# A minibinder for A7UA95

The target is the protein with UniProt accession A7UA95.

Target sequence: ASLSLLSISDLVPDLQFIFFWMSNAIEILYFIQQKSPAYMQTIELMDDKAGSKESLLSATISANEEAMTILEEVIMYTFQQCVYYITKTLYVVLPGLLDCNPFGTEPSSEQCRRAAGVCVCAVCVMPEAVRRVVSVFQTTSDLLQQYQVHSEIQSQMFAYLFFFTNVSLFNQLIDKGPARGWFQRSRVLQIQASVKILLDWAKGAGHNHLAQKFFAKFCSTVTILASPPQQLSQMSWKALCAEHPSLKPVQLHRILTQYQLMAELGPLPIWQPSSEDEAYIYRTVDLLESFENH

Starting binder: SKVRITIEVEGPPEVAEILAEVIRWLAEEAGAEEVEVRVEDGRVTITITGLSEEMAKYLLEFIKRLAEKYGVKVTYEIEEL

Computed backbone of the complex, before any changes:
Amino acid sequence: ASLSLLSISDLVPDLQFIFFWMSNAIEILYFIQQKSPAYMQTIELMDDKAGSKESLLSATISANEEAMTILEEVIMYTFQQCVYYITKTLYVVLPGLLDCNPFGTEPSSEQCRRAAGVCVCAVCVMPEAVRRVVSVFQTTSDLLQQYQVHSEIQSQMFAYLFFFTNVSLFNQLIDKGPARGWFQRSRVLQIQASVKILLDWAKGAGHNHLAQKFFAKFCSTVTILASPPQQLSQMSWKALCAEHPSLKPVQLHRILTQYQLMAELGPLPIWQPSSEDEAYIYRTVDLLESFENH
Amino acid sequence: SKVRITIEVEGPPEVAEILAEVIRWLAEEAGAEEVEVRVEDGRVTITITGLSEEMAKYLLEFIKRLAEKYGVKVTYEIEEL
Repeated sequence: ASLSLLSISDLVPDLQFIFFWMSNAIEILYFIQQKSPAYMQTIELMDDKAGSKESLLSATISANEEAMTILEEVIMYTFQQCVYYITKTLYVVLPGLLDCNPFGTEPSSEQCRRAAGVCVCAVCVMPEAVRRVVSVFQTTSDLLQQYQVHSEIQSQMFAYLFFFTNVSLFNQLIDKGPARGWFQRSRVLQIQASVKILLDWAKGAGHNHLAQKFFAKFCSTVTILASPPQQLSQMSWKALCAEHPSLKPVQLHRILTQYQLMAELGPLPIWQPSSEDEAYIYRTVDLLESFENH
Repeated sequence: SKVRITIEVEGPPEVAEILAEVIRWLAEEAGAEEVEVRVEDGRVTITITGLSEEMAKYLLEFIKRLAEKYGVKVTYEIEEL
């Protein structure tokens, strides 16, 4: 009960502390890398004939490498702490995406989006469940910009947040979807619309490529489940595997089984797994993804 | 509230001195009002004055992890100002 009150705004002071430390460590590491003895040694080898400096340069290089190693550890630790706090909040808010209805109140027609495959109007208030998720991503982006965190670190952080979102939503859908009715087509279309809002945020924030890469398993799942039966029944097992490489054979098999149940389709010969995949599916009992995937 | 941290580092002198310089730099960037490093008889003592208690806690956590990795022993005391 008290965990349902956790919001990203309650954690901002702690995150500001950690981002401040991470940003400063990154700046020092970048400074050392640009002015390291290795860089100066390269210059000296081009122009220098004095062999007496060789042992001093070597000792300096070794000391700088140790300092850089320590700074890399500080950066990694602060990064992990940021991720811990952010994903703690994200874990609480993500399940709401699976139950919300983004097609709620009737929107003004002049505000409807033309290009989207989802009817989301600018006049329609974003569903609260979606807003809470987007708020976590937006607050993270704002803090990274406030503390001028290096763009590579920003990319790694969003890559992990999309990975975390992917695993969390996929596991909830697989584990709870049958009992919660989440495999019904109308519900899948609502889920797809909610995910589209998050993906639009990612595109506007410049992270589309990270979302495409690290949020792929859940998005593939929703794409399959949202497909019309006429279209999906024409795709072979091999074609589906090629189209959705983020899905393990056992996961694809389970998704297709749930699709058949909800669409009232019998077994389709075209969806028969290959001999190799069938053996794998038979041996594999765990459908869920690990949050500790690299 | 502001604190003073006194950190003693025991270990190989080369590692202890490098760790001390990294700690000094991190404390200064974190807003410490004063940072003093003393190297005496192979022991390194770092005194950091003026960090908030919360920032001091995060700094000490980092130092403990680094000390463990690099095989140096670190002890510390915290005192409120």

All structures and changes in binding described here are predictions, not measurements.

## The binder's two helices

What does Trp25→Phe + Phe62→Leu do for the starting design? It scores just as low as the start, and neither swap is kept. Both shrink a bulky hydrophobic side chain, in the binder's first and second helix respectively. Neither design has a reliable predicted position on the target, so contacts cannot be compared.

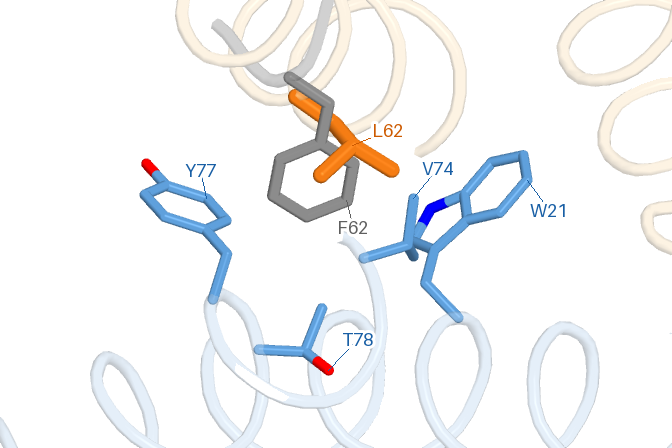
Phe62→Leu, with the old side chain gray, the new one orange, and target residues Trp21, Val74, Tyr77 and Thr78 blue. Each close-up shows one of several predicted models, with close polar atoms joined by dashes; some don't hold up in repeat predictions, and the text doesn't count them.

How does Arg65→Tyr + Tyr70→Phe fare? It also scores level with the start, which stays in place. The second helix trades a positive charge for an aromatic ring and loses a hydroxyl farther along, but the binder's placement remains uncertain.

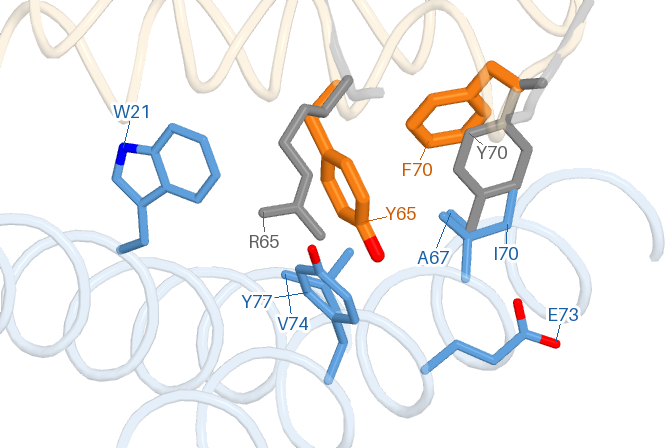
Arg65→Tyr + Tyr70→Phe, with the old binder laid onto the new pose, near target residues including Ile70, Glu73 and Tyr77.

What about Met55→Phe + Phe62→Leu? This step scores no higher than the start and is dropped. In effect it moves an aromatic ring two turns along the second helix, again without a convincing complex.

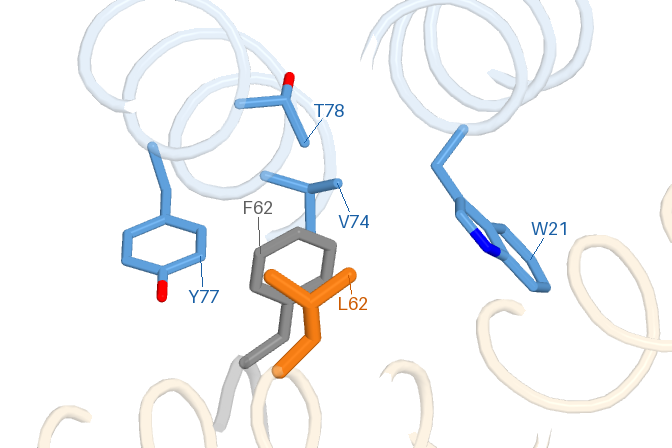
Phe62→Leu among target residues Trp21, Val74, Tyr77 and Thr78.

Where does Glu21→Gln + Glu61→Thr + Arg65→Tyr land? It scores far above the start and becomes the best design so far. The binder now has a credible position: on its second helix, Tyr65 hydrogen-bonds to target Glu73, and both Tyr65 and Thr61 rest against target Tyr77. Gln21, on the first helix, makes no lasting contact.

Tyrosine plausibly suits this spot by offering a hydroxyl to the acid and a ring to its aromatic neighbor. Removing two negative charges may also help near an acidic surface. Yet Tyr65 brings no gain when paired with Tyr70→Phe, so the credit belongs to the three swaps together.

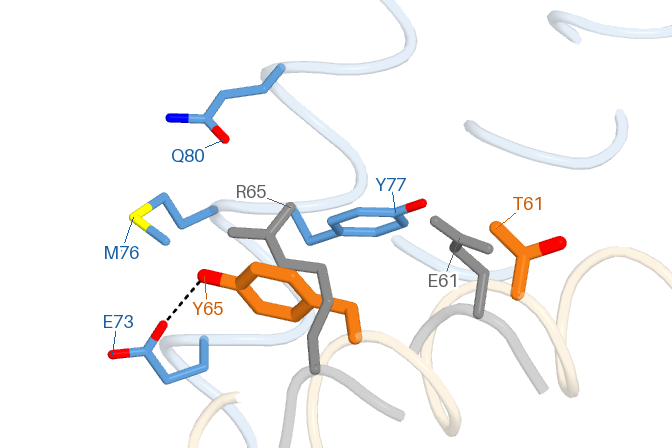
Arg65→Tyr + Glu61→Thr beside target residues Glu73, Met76, Tyr77 and Gln80.

## Around the target's Trp21 and Phe17

What follows from Leu26→Ile + Leu59→Ala + Tyr70→His? The result scores far below the best design so far and is discarded. Before the swaps, binder Leu26 and Leu59 reach target Trp21 from different helices, Leu26 also meets target Ala25 and Ile28, and binder Tyr70 covers target Ile70. Afterward, no dependable complex is predicted. Reshaping one hydrophobic side chain, shortening another and making the third more polar probably disrupts this packing, though no single swap can be blamed.

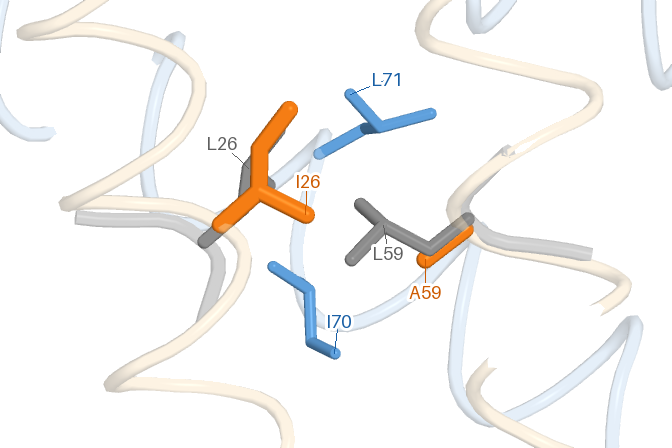
Leu26→Ile + Leu59→Ala, with the old binder laid onto the new pose, and target residues Ile70 and Leu71.

How does Ala30→His + Ser52→Leu compare? It scores far below the best design so far and is also dropped. Binder Ala30, in the first helix, fits against target Phe20 and Trp21, while Ser52, in a loop, only grazes target Phe17. With both enlarged, the binder's position becomes uncertain, perhaps because there is too little room beside these rings.

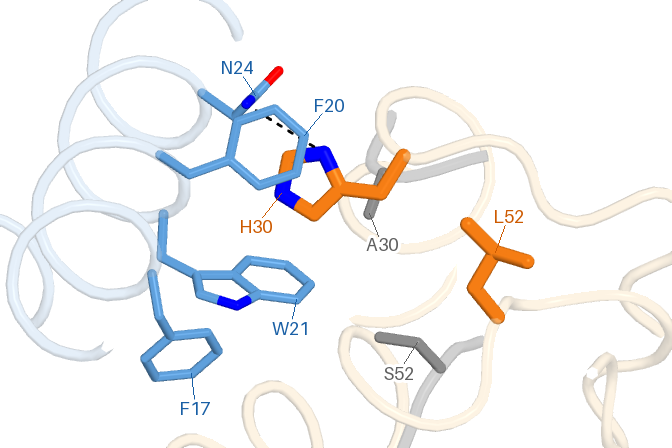
Ala30→His + Ser52→Leu with target residues Phe17, Phe20, Trp21 and Asn24.

What is the effect of Glu54→Arg + Phe62→Ile + Leu81→Lys? This step scores above the best design so far, and all three swaps carry forward. On the second helix, Arg54 touches target Phe17 as the glutamate does, and Ile62 keeps the phenylalanine's target partners: Trp21, Val74, Tyr77 and Thr78. Position 81, at the binder's end, has no steady contact either way.

The gains appear on the first helix, where Leu19 now meets target Ile70 and the backbone of Leu26 hydrogen-bonds to target Asn24. The smaller isoleucine may let the helices settle closer, and arginine may suit the target's acidity, but their effects are not separated.

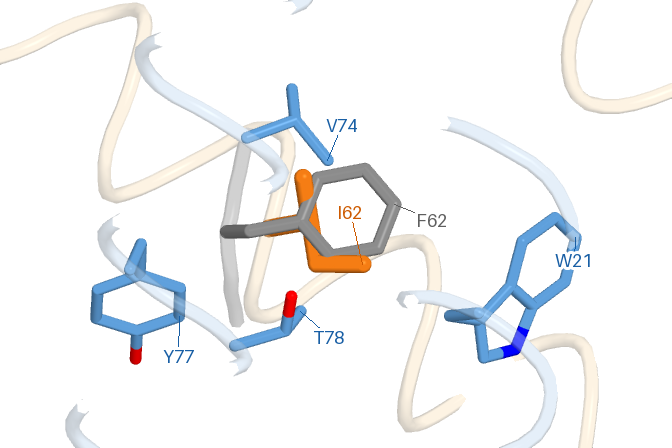
Phe62→Ile against target residues Trp21, Val74, Tyr77 and Thr78.

## The interface rim and the strands behind it

Does Val37→Ile matter? It scores about level with the best design so far and is not kept. Neither side chain engages the target from the binder's second strand. Elsewhere, the first helix gains contacts with target Thr42 and Met46, while binder Leu51 loses its contact with target Trp21 and Met55 loses its backbone hydrogen bond to that residue. These shifts may cancel.

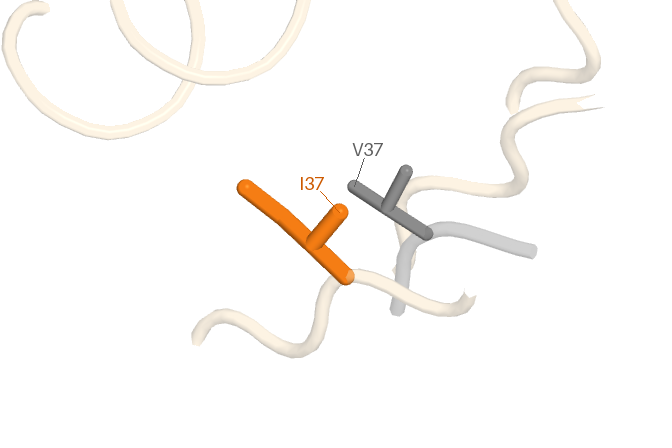
Val37→Ile, with no target residue close enough to draw.

What comes of Ile18→Tyr + Leu19→Phe + Tyr65→His? The design scores about the same, so the best design so far stands. On the first helix, Tyr18 keeps target Glu66 but exchanges Ala67 and Ile70 for Ala63, and Phe19 stays on target Ile70. Binder His65 preserves both the hydrogen bond to target Glu73 and the contact with Tyr77, suggesting that another polar ring can serve here. A little packing is gained elsewhere, while the hydrogen bond to target Asn24 is lost.

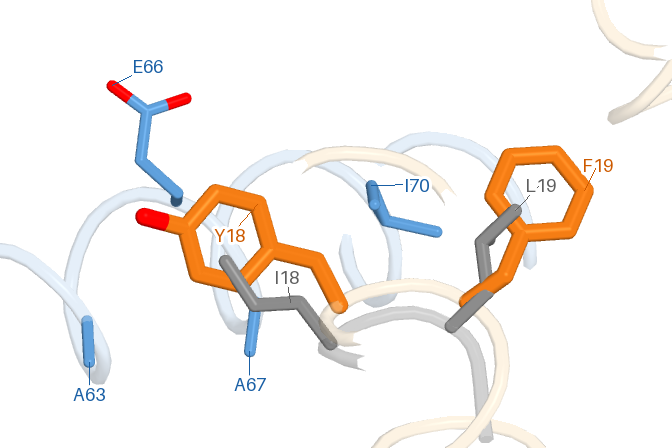
Ile18→Tyr + Leu19→Phe near target residues Ala63, Glu66, Ala67 and Ile70.

And the charge reversal Arg43→Glu? It scores on a par with the best design so far and is set aside. This third-strand position has no stable target contact with either charge. Elsewhere, binder Glu14 approaches the like-charged target Glu66, and some contact with target Trp21 and Glu73 slips, at no evident cost.

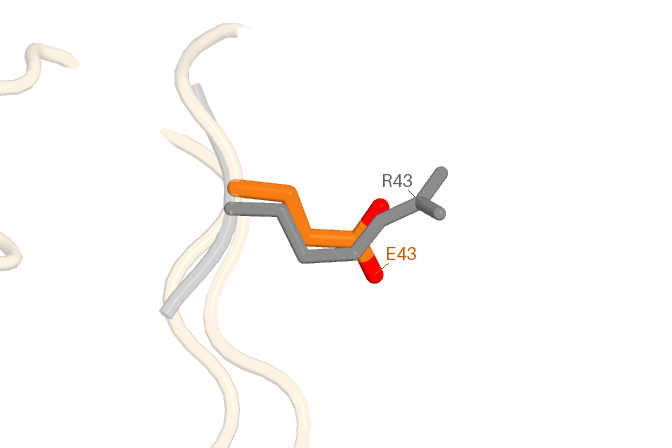
Arg43→Glu, with no target residue within drawing range.

How does Glu10→Lys + Arg43→Glu + Thr61→Gln do? It scores slightly above the best design so far and replaces it. Positions 10 and 43 lie on strands and do not engage the target, while Gln61 only brushes target Tyr77, against which the threonine rests. The contacts do not explain this small gain, and Arg43→Glu alone makes little difference.

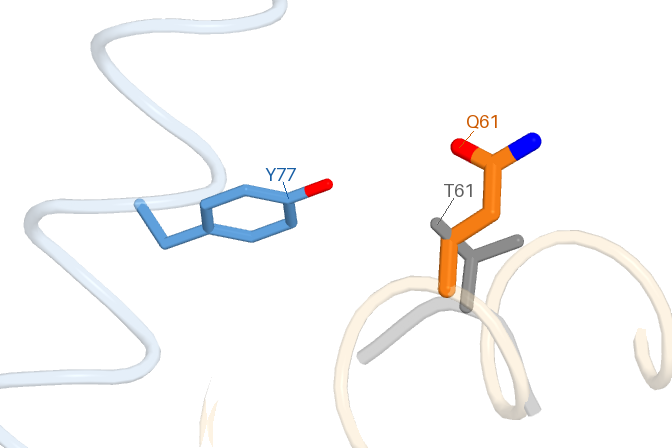
Thr61→Gln beside target Tyr77.

What does Glu53→Lys change? It scores roughly even with the best design so far and is not adopted. Although position 53 is on the second helix, neither residue holds a target contact, which may be why its charge matters little.

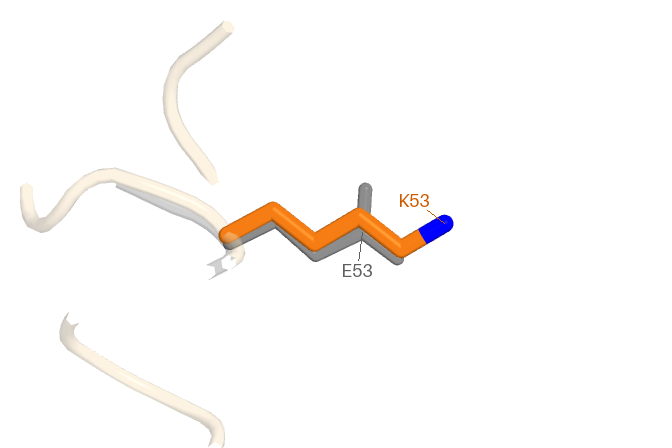
Glu53→Lys, with no target residue near enough to show.

## Around the target's Asp14 and Ile28

Where does Trp25→Tyr + Tyr58→His + Leu66→Phe stand? It scores far below the best design so far and is discarded. Beforehand, binder Trp25 spans target Ile28, Ile32 and Ala67. On the second helix, Tyr58 hydrogen-bonds to target Asp14 and lies against Phe17 and Ile18, while binder Leu66 meets target Ile70 and Val74.

After the swaps, the binder has no trustworthy placement. Histidine may be too short to reach the acid, or phenylalanine too bulky for the leucine's space, but this step cannot tell which swap is responsible.

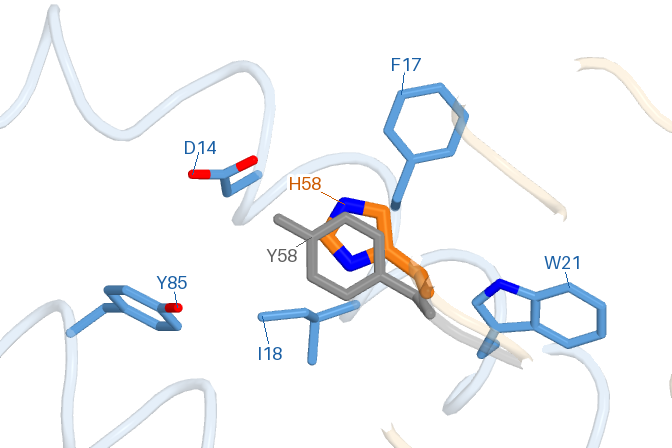
Tyr58→His with target residues Asp14, Phe17, Ile18, Trp21 and Tyr85.

What about Trp25→Ile alone? It scores about level with the best design so far, so tryptophan stays. Ile25 keeps target Ile28 but gives up Ile32 and Ala67. Binder Leu26 trades target Trp21 for Leu71, and binder Ile18 loses target Ala67. A large ring therefore seems unnecessary at position 25.

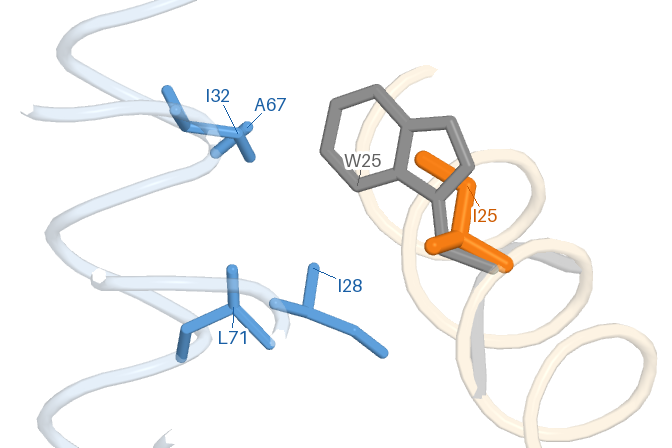
Trp25→Ile with target residues Ile28, Ile32, Ala67 and Leu71.

## The whole interface

The overall best design scores far above the start and has a confidently predicted interface. It carries Glu10→Lys + Glu21→Gln + Arg43→Glu + Glu54→Arg + Glu61→Gln + Phe62→Ile + Arg65→Tyr + Leu81→Lys.

Final binder: SKVRITIEVKGPPEVAEILAQVIRWLAEEAGAEEVEVRVEDGEVTITITGLSERMAKYLLQIIKYLAEKYGVKVTYEIEEK

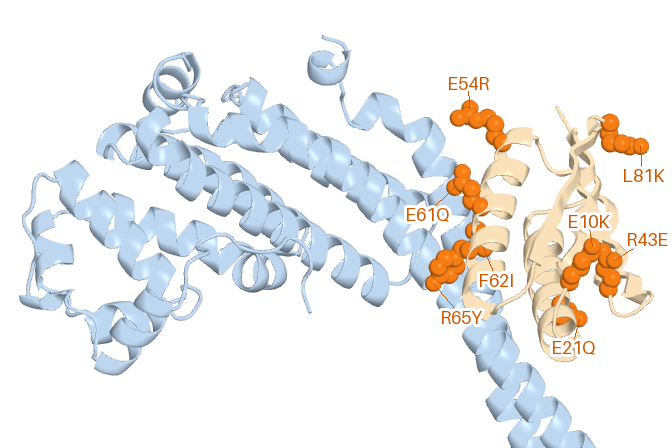
The final complex, with the target pale blue, the binder pale orange, and side chains that differ from the start as orange spheres.

The predictions favor two helices sharing a hydrophobic face. Binder Leu26, Ala30, Met55, Leu59 and Ile62, joined by Leu51 from a strand, surround target Trp21. Binder Ile18, Leu19, Val22, Leu66 and Tyr70 cover target Ile70, and position 25 accepts tryptophan or isoleucine against target Ile28.

Around this core, they favor partners for the target's acids. In the final model, binder Arg54 forms a salt bridge and Tyr58 a hydrogen bond with target Asp14, while binder Lys69 and Tyr65 do the same for target Glu73. Histidine also appears tolerable at position 65, and single swaps away from the interface change little.

The changes to avoid are known only as combinations: enlarging binder positions 30 and 52, reshaping Leu26 while trimming Leu59 and Tyr70, or shortening Tyr58 while placing tyrosine at 25 and phenylalanine at 66. Predicted binding is best with a snug, largely aliphatic core flanked by polar rings and positive charges.